User: The target is a leucine-rich repeat domain-containing protein from Leptospira noguchii.

Target sequence: MSFKKFSARNCMLKSIDKGIGKLTQCEILDLSNNEIEALPEEMIYMKSLKELRIQKNRITYFPEFLQDMTSLELIEVGENPIPKENWCKT

Starting antibody Fv, numbered sequentially along each chain: VH: EVQLVQSGAEVKKPGESLRISCKGSGYDFTSYQMTWVRQMPGKGLEWMGRIRPKKSLTNYSPSFQGHVTISADKSISTAYLQWSSLKASDTAMYYCARMMGIPLLAFDYWGQGTLVTVSS VL: DIQMTQSPSSLSASVGDRVTITCRASQSVSSYLNWYQQKPGKAPKLLIYAADSLESGVPSRFSGSGSGTDFTLTISSLQPEDFATYYCQQTMFIKSLTFGQGTKVEIK

The two are predicted to dock like this:
Amino acid sequence: MSFKKFSARNCMLKSIDKGIGKLTQCEILDLSNNEIEALPEEMIYMKSLKELRIQKNRITYFPEFLQDMTSLELIEVGENPIPKENWCKT
Amino acid sequence: EVQLVQSGAEVKKPGESLRISCKGSGYDFTSYQMTWVRQMPGKGLEWMGRIRPKKSLTNYSPSFQGHVTISADKSISTAYLQWSSLKASDTAMYYCARMMGIPLLAFDYWGQGTLVTVSS
Amino acid sequence: DIQMTQSPSSLSASVGDRVTITCRASQSVSSYLNWYQQKPGKAPKLLIYAADSLESGVPSRFSGSGSGTDFTLTISSLQPEDFATYYCQQTMFIKSLTFGQGTKVEIK
């Protein structure tokens, strides 16, 4: 059975709706090229998420819950204003 | 100073079980992931899997899924690599390494290695 | 699965030479590529992370460049202590964390 891909590229989004966590069967999330500043904690409920693309946004750090998302197979986060000292070491 | 100290060399026979260890010190053990890397004699590096000790969450390379078990005991800052039944092809050097989190995933400190020899 | 191919597999060079090692990914890995040095009988040591970021304590003669599928490790002036095998590693595909096959550098 095929699983959903959700894409909202180039949409000038400033935030991700907390309802994103209800997409429990979403395997691919592409929110690249927006103005997103943070990842909502509710993403931990996306138990099927394999591929996360959030490059070209306004993210300055990555939250600890991202490290708990063991379903992830691929992550793209480039072209965000992340200072080298803020790259996650946990 | 960060140190990863591995258990000593092992000589085993096919079919035997084995658990080797990697003790971390000089940092908050639960703040980093731990990974295991195999190096067969004269060969390159192969990633085996990782553990996030804080939550006991593991990921395995497809080549090693079901063949080894990675675990940790955070109360003694120690990670483990375990086989239930060794094969001669498991003869290799095994390294643990501390791993930065997503998205970097760089292996910034390494243990000294544990040589495992499996022969009849 | 993603393959990481290093070139050359081995080389010999003189002290003071500029040495270039390449790493090619079978698919784009963006900038998620690390370089390690392994001296004979020793554990690997991280040199460069995120394609071009020099790890603390690594001499400035080491540099990394590239993105996408093609990456380069450069040693601007080879020293006797740089005799080692060098490995690239991709970290975009986080369930494989694939290493290249290695490049052995021998000093004449």
């Amino acid at each position: 059975m095929s699983f959903k891909k959700f894409s909202a590229r180039n949409c000038m989004l400033k935030s991700i709706d907390k309802g994103i966590g209800k997409l429990t069967q979403c395997e691919i999330l592409d929110l690249s090229n927006n103005e997103i500043e943070a990842l909502p904690e509710e993403m931990i409920y996306m138990k099927s998420l394999k591929e996360l693309r959030i490059q070209k946004n306004r993210i300055t750090y990555f939250p600890e819950f991202l490290q708990d998302m063991t379903s992830l197979e691929l992550i793209e986060v480039g072209e965000n204003p992340i200072p080298k000292e803020n790259w996650c070491k946990t | 100073e960060v140190q990863l100290v591995q258990s000593g060399a092992e000589v085993k026979k096919p079919g035997e079980s084995l658990r080797i260890s990697c003790k971390g010190s000089g940092y908050d053990f639960t703040s980093y992931q731990m990974t295991w890397v195999r190096q067969m004699p004269g060969k390159g590096l192969e990633w085996m899997g990782r553990i996030r000790p804080k939550k006991s969450l593991t990921n395995y390379s497809p080549s090693f899924q079901g063949h080894v078990t990675i675990s940790a005991d955070k109360s003694i800052s120690t990670a483990y690599l375990q086989w239930s039944s060794l094969k001669a092809s498991d003869t290799a050097m095994y390294y643990c390494a501390r791993m930065m989190g997503i998205p970097l995933l760089a292996f910034d400190y390494w243990g000294q290695g544990t040589l495992v020899t499996v022969s009849s | 699965d993603i393959q990481m191919t290093q070139s050359p597999s081995s080389l010999s060079a003189s002290v003071g030479d500029r040495v270039t090692i390449t790493c090619r990914a079978s698919q784009s890995v963006s900038s998620y590529l690390n370089w390690y040095q392994q001296k004979p009988g020793k554990a690997p040591k991280l040199l460069i992370y995120a394609a071009d970021s020099l790890e603390s304590g690594v001499p400035s003669r080491f540099s990394g460049s590239g993105s996408g599928t093609d990456f380069t490790l450069t040693i601007s002036s080879l020293q006797p202590e740089d005799f080692a095998t060098y490995y690239c590693q991709q970290t975009m595909f986080i369930k494989s964390l694939t290493f290249g096959q290695g490049t052995k550098v021998e000093i004449k």

Reply: All structures and outcomes here are computed predictions, without experimental confirmation.

User: Do heavy-chain R52Y and I102L with light-chain F93R hurt binding?

Reply: Yes, predicted binding falls sharply, so the starting design remains the baseline. Heavy-chain Y52 loses arginine's salt bridges to target E64 and D68, and neighbouring K54 loses its own. This probably outweighs heavy-chain L102 reaching target F62 and L66, and light-chain R93 pairing with target E51.

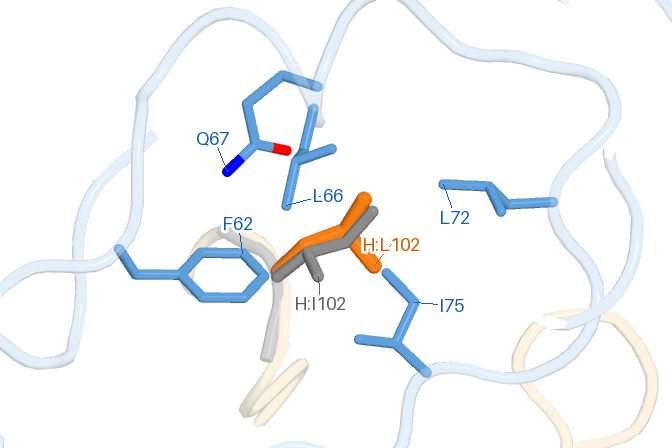
Heavy-chain I102L near target F62, L66 and I75, with the old side chain gray, the new orange and target residues blue. Only one of the repeated predictions is pictured each time, with dashes for its possible hydrogen bonds; some don't hold up in repeat predictions, and the text doesn't count them.

User: How do heavy-chain P103W and light-chain D52W alter the interaction?

Reply: The modelled interaction is greatly diminished, and both are dropped. Heavy-chain W103 adds target I82 and W87 to proline's contacts, but the adjacent I102 backbone loses its hydrogen bond to target Q67. Light-chain W52 finds no lasting partner, and neighbouring S53 releases target K84. The bulky rings may displace their loops.

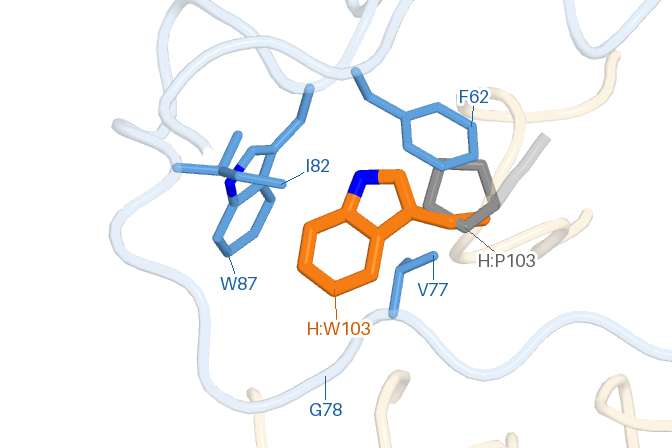
Heavy-chain P103W near target F62, V77, I82 and W87.

User: Would light-chain M92F and I94L mature affinity?

Reply: Yes, predicted affinity rises, and this variant becomes the baseline. Light-chain F92 lies against target L74 and E76, as methionine does. Light-chain L94 keeps the backbone hydrogen bond to target E73 and also reaches L74, suggesting a closer hydrophobic fit along this strand.

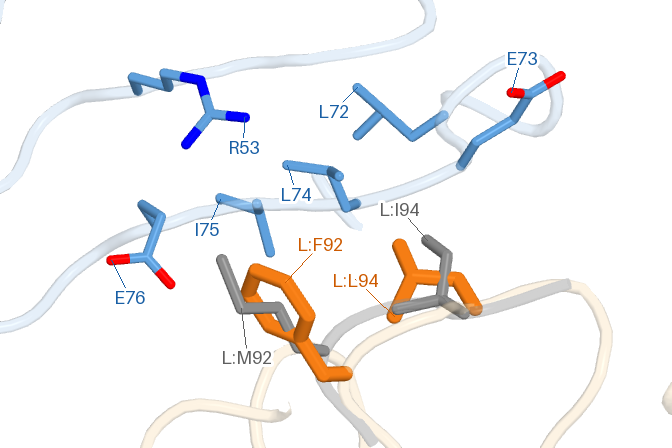
Light-chain M92F and I94L along target L72 to E76.

User: Do heavy-chain R52K with light-chain S30G and F93Y hurt binding?

Reply: Yes, they hurt predicted binding, so the baseline stands. Though still positive, heavy-chain K52 bridges neither target E64 nor D68, suggesting that arginine's reach and forked tip matter. Light-chain G30 gives up only a faint contact, and light-chain Y93 still meets target L74.

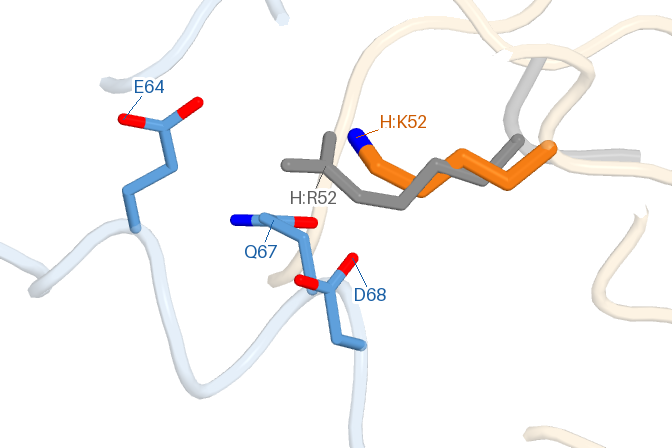
Heavy-chain R52K near target E64, Q67 and D68.

User: State how heavy-chain N59M and light-chain S30D alter the interaction.

Reply: The predicted interaction is essentially unaltered, and neither is kept. Heavy-chain M59 trades a hydrogen bond to the target T70 backbone for packing, while light-chain D30 puts a negative charge beside target E76. Both look unfavorable, so the contacts do not explain this tolerance.

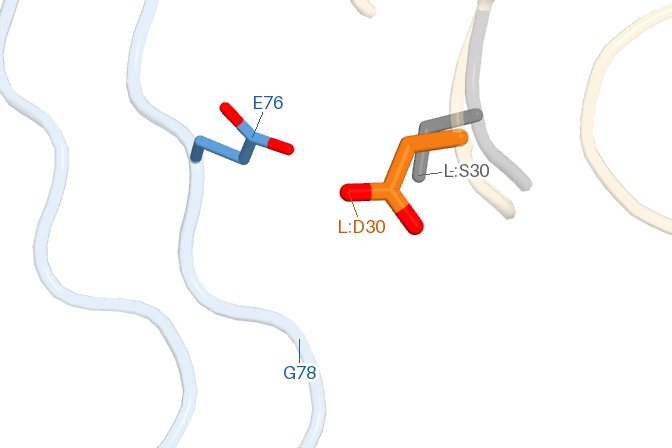
Light-chain S30D near target E76 and G78.

User: Would heavy-chain Q33Y and light-chain S53N count as affinity-maturing?

Reply: Yes, computed affinity improves, and both join the baseline. Heavy-chain Y33 retains glutamine's hydrogen bond to target Q67, adds another to its backbone and rests against it. Light-chain N53 simply preserves the bond to target K84, so tyrosine seems the likelier contributor, though it is not tested alone.

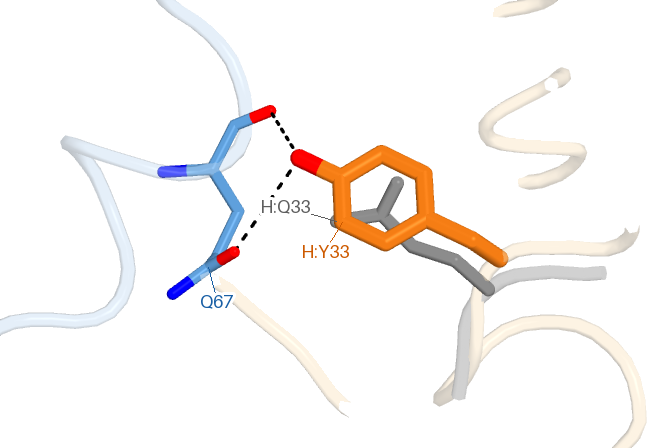
Heavy-chain Q33Y beside target Q67.

User: Do heavy-chain I102L, L104I and F107M hurt binding?

Reply: No, they help predicted binding, and all carry forward. Heavy-chain L102 adds packing against target Q67 while keeping F62 and I75. Heavy-chain I104 holds target W87 but leaves C88, and position 107 has no stable target contact either way. The credit cannot be divided, but I102L looks less likely to have caused the earlier loss alongside R52Y.

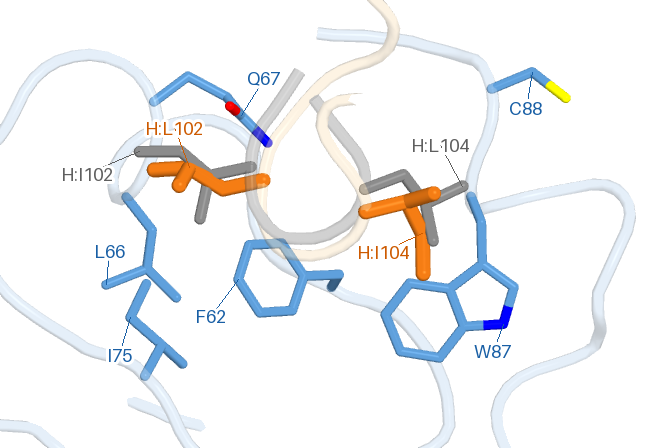
Heavy-chain I102L and L104I near target F62, Q67, I75 and W87.

User: What do heavy-chain Y33H and L102F do to the interaction?

Reply: It is predicted to weaken, so neither stays. Heavy-chain H33 still bonds to the target Q67 side chain but loses tyrosine's packing and backbone bond. Heavy-chain F102 leaves target F62 for L66 and L72, perhaps because its ring cannot sit where leucine does.

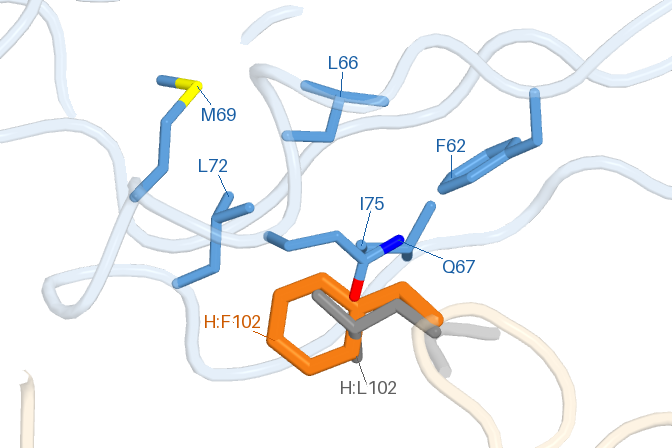
Heavy-chain L102F near target F62, L66, Q67 and L72.

User: Would heavy-chain L102D and P103V mature affinity?

Reply: No, predicted affinity erodes severely, and the baseline holds. Heavy-chain D102 gains a salt bridge to target K89 but abandons F62 and I75, while heavy-chain V103 loses target V77 and W87. A new charge pair apparently cannot repay uncovering this hydrophobic patch.

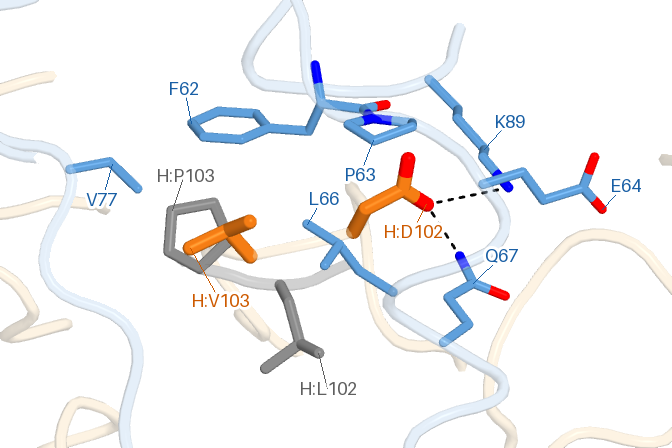
Heavy-chain L102D and P103V near target F62, Q67, V77 and K89.

User: Do light-chain Y32L and L94R hurt binding?

Reply: Yes, modelled binding suffers greatly, and both are discarded. Light-chain L32 cannot make tyrosine's hydrogen bonds to target E76 and the V77 backbone. Light-chain R94 bonds to the backbones of target M69 and L72 but gives up nonpolar contact with L74 and I75.

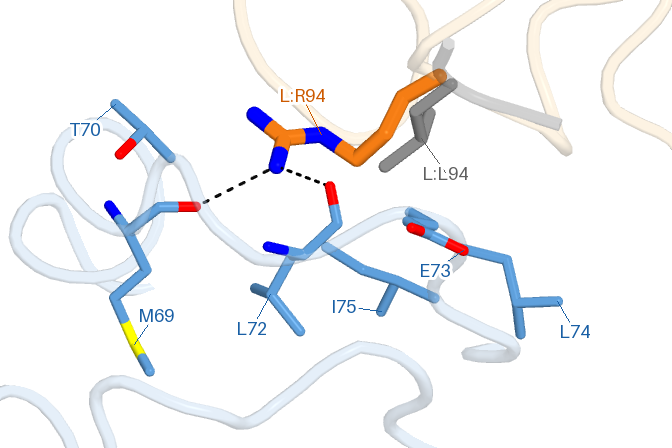
Light-chain L94R near target M69, L72, L74 and I75.

User: State how heavy-chain Y32V and light-chain L94F alter the interaction.

Reply: The computed interaction is diminished, leaving the baseline in place. Heavy-chain V32 settles against target T90, which tyrosine only grazes, and light-chain F94 keeps all of leucine's partners. Light-chain Y32 loses packing with target E76, but otherwise the contacts offer little explanation.

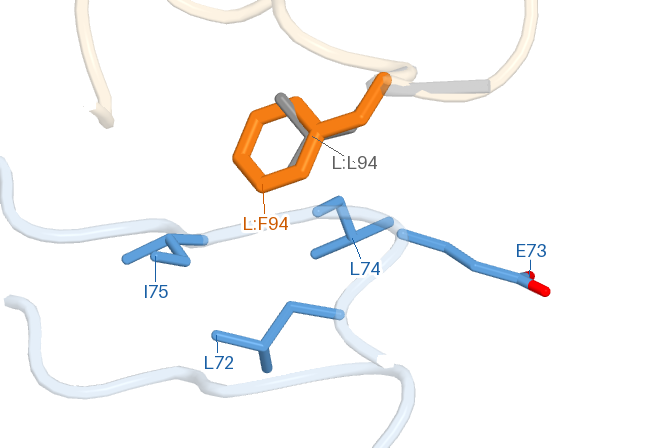
Light-chain L94F along target L72 to I75.

User: Would heavy-chain N59T and P103M be affinity-maturing replacements?

Reply: Yes, affinity is predicted to increase, making this variant the baseline. Heavy-chain M103 keeps target F62, V77 and W87 and extends to I82, plausibly because a flexible side chain can follow the hydrophobic surface. Heavy-chain G101 gains a backbone bond to target C88. Heavy-chain T59 largely releases target T70, suggesting that contact is dispensable.

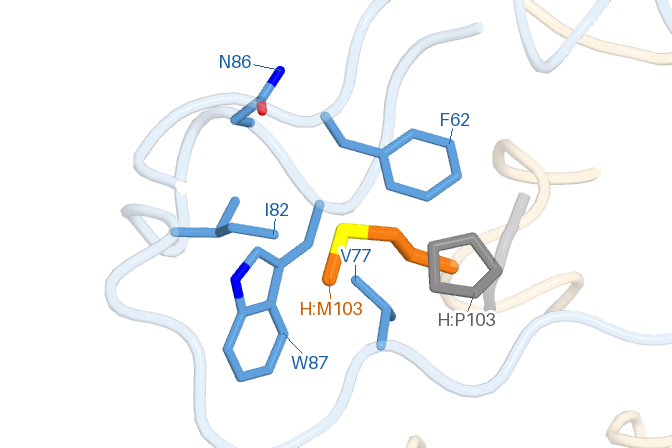
Heavy-chain P103M near target F62, V77, I82 and W87.

User: Do heavy-chain Y32F, L102F and M103F hurt binding?

Reply: Yes, expected binding declines, and none is adopted. Heavy-chain positions 32, 102 and 103 lose target K89, F62 and I82, respectively. Hydrogen bonds from heavy-chain positions 33 and 102 to target Q67 also disappear. Rigid rings may fit this part of CDR-H3 poorly.

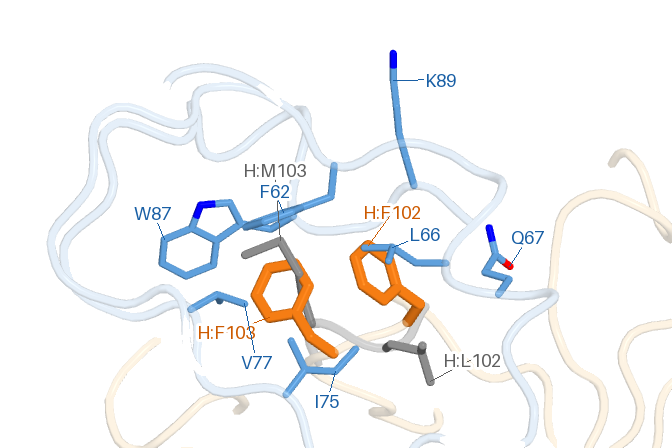
Heavy-chain L102F and M103F near target F62, Q67, V77 and W87.

User: How does heavy-chain M103P with light-chain N53S and F92Y alter the interaction?

Reply: The predicted interaction weakens, so the baseline is unchanged. Both light-chain replacements keep their partners, whereas heavy-chain P103 loses target I82 and W87, and heavy-chain contacts with target T90 fall away. This supports methionine at 103 without isolating its effect.

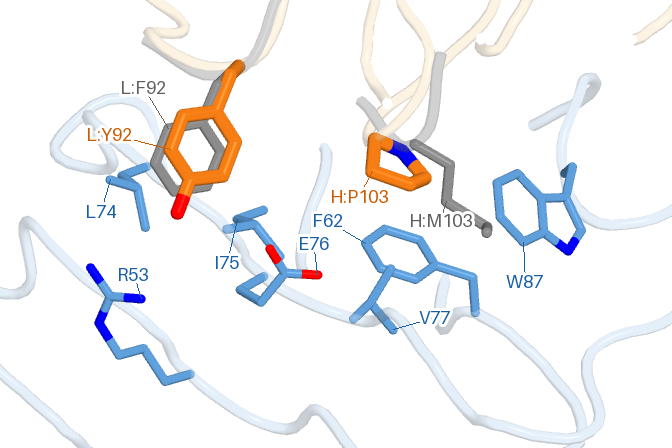
Heavy-chain M103P and light-chain F92Y near target F62, L74, E76 and W87.

User: Would heavy-chain Y33R and light-chain L94I mature affinity?

Reply: No, modelled affinity drops steeply, and neither is retained. Heavy-chain R33 touches target Q67 without tyrosine's hydrogen bonds, and nearby S31 loses its bonds to target T90. Light-chain I94 no longer reaches target L74 or I75, suggesting that where the side chain branches matters.

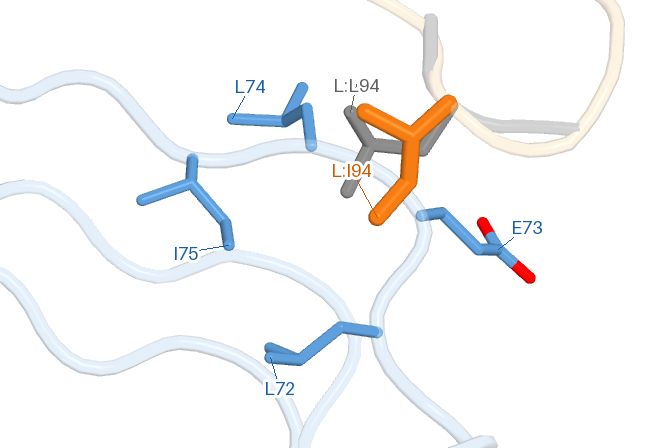
Light-chain L94I along target L72 to I75.

User: Do heavy-chain S31T and light-chain Y32F hurt binding?

Reply: Yes, predicted binding is weaker, and the baseline stays. Without the hydroxyl, light-chain F32 loses the hydrogen bonds to target E76 and V77. Heavy-chain T31 loses the backbone-mediated bonds to target T90, so either replacement could be responsible.

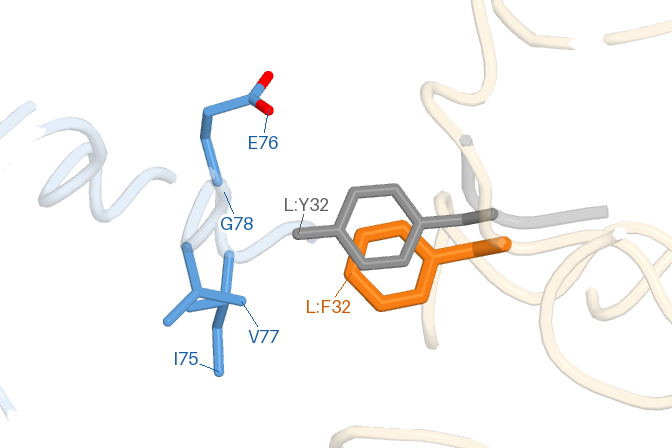
Light-chain Y32F near target I75, E76 and V77.

User: Which design is best overall, and what does this target want from a binder?

Reply: The best is the current baseline, predicted to bind far better than the start, with a confidently modelled interface. It carries heavy-chain Q33Y, N59T, I102L, P103M, L104I and F107M, plus light-chain S53N, M92F and I94L.

Final sequence: VH: EVQLVQSGAEVKKPGESLRISCKGSGYDFTSYYMTWVRQMPGKGLEWMGRIRPKKSLTTYSPSFQGHVTISADKSISTAYLQWSSLKASDTAMYYCARMMGLMILAMDYWGQGTLVTVSS VL: DIQMTQSPSSLSASVGDRVTITCRASQSVSSYLNWYQQKPGKAPKLLIYAADNLESGVPSRFSGSGSGTDFTLTISSLQPEDFATYYCQQTFFLKSLTFGQGTKVEIK

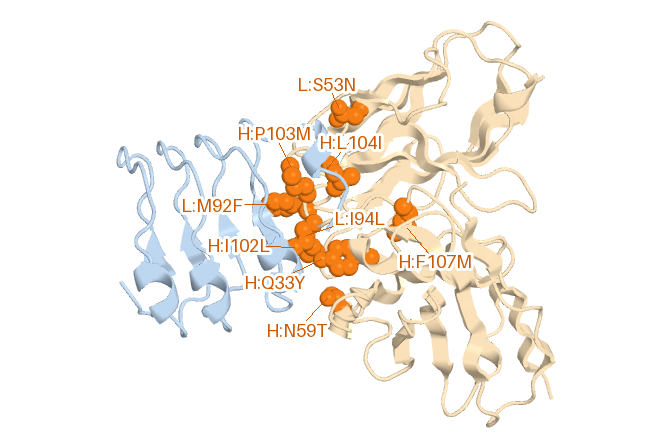
The final complex, with the target pale blue, the binder pale orange and side chains that differ from the start as orange spheres.

Because the replacements come in groups, preferences at single positions are inferred. The predictions favor aliphatic side chains at heavy-chain 102 to 104, here leucine, methionine and isoleucine, over target F62, I75, V77, I82 and W87. Along target L72 to E76, they favor light-chain F92 and L94.

Around that hydrophobic core, they favor specific polar partners: heavy-chain R52 for target E64 and D68, heavy-chain Y33 for target Q67, and light-chain Y32 for target E76 and the V77 backbone. Heavy-chain 59 appears more forgiving.

They argue against replacing that arginine or those tyrosines, even conservatively, against aromatic rings at heavy-chain 102 and 103 or light-chain 94, and against charge at heavy-chain 102 or light-chain 94.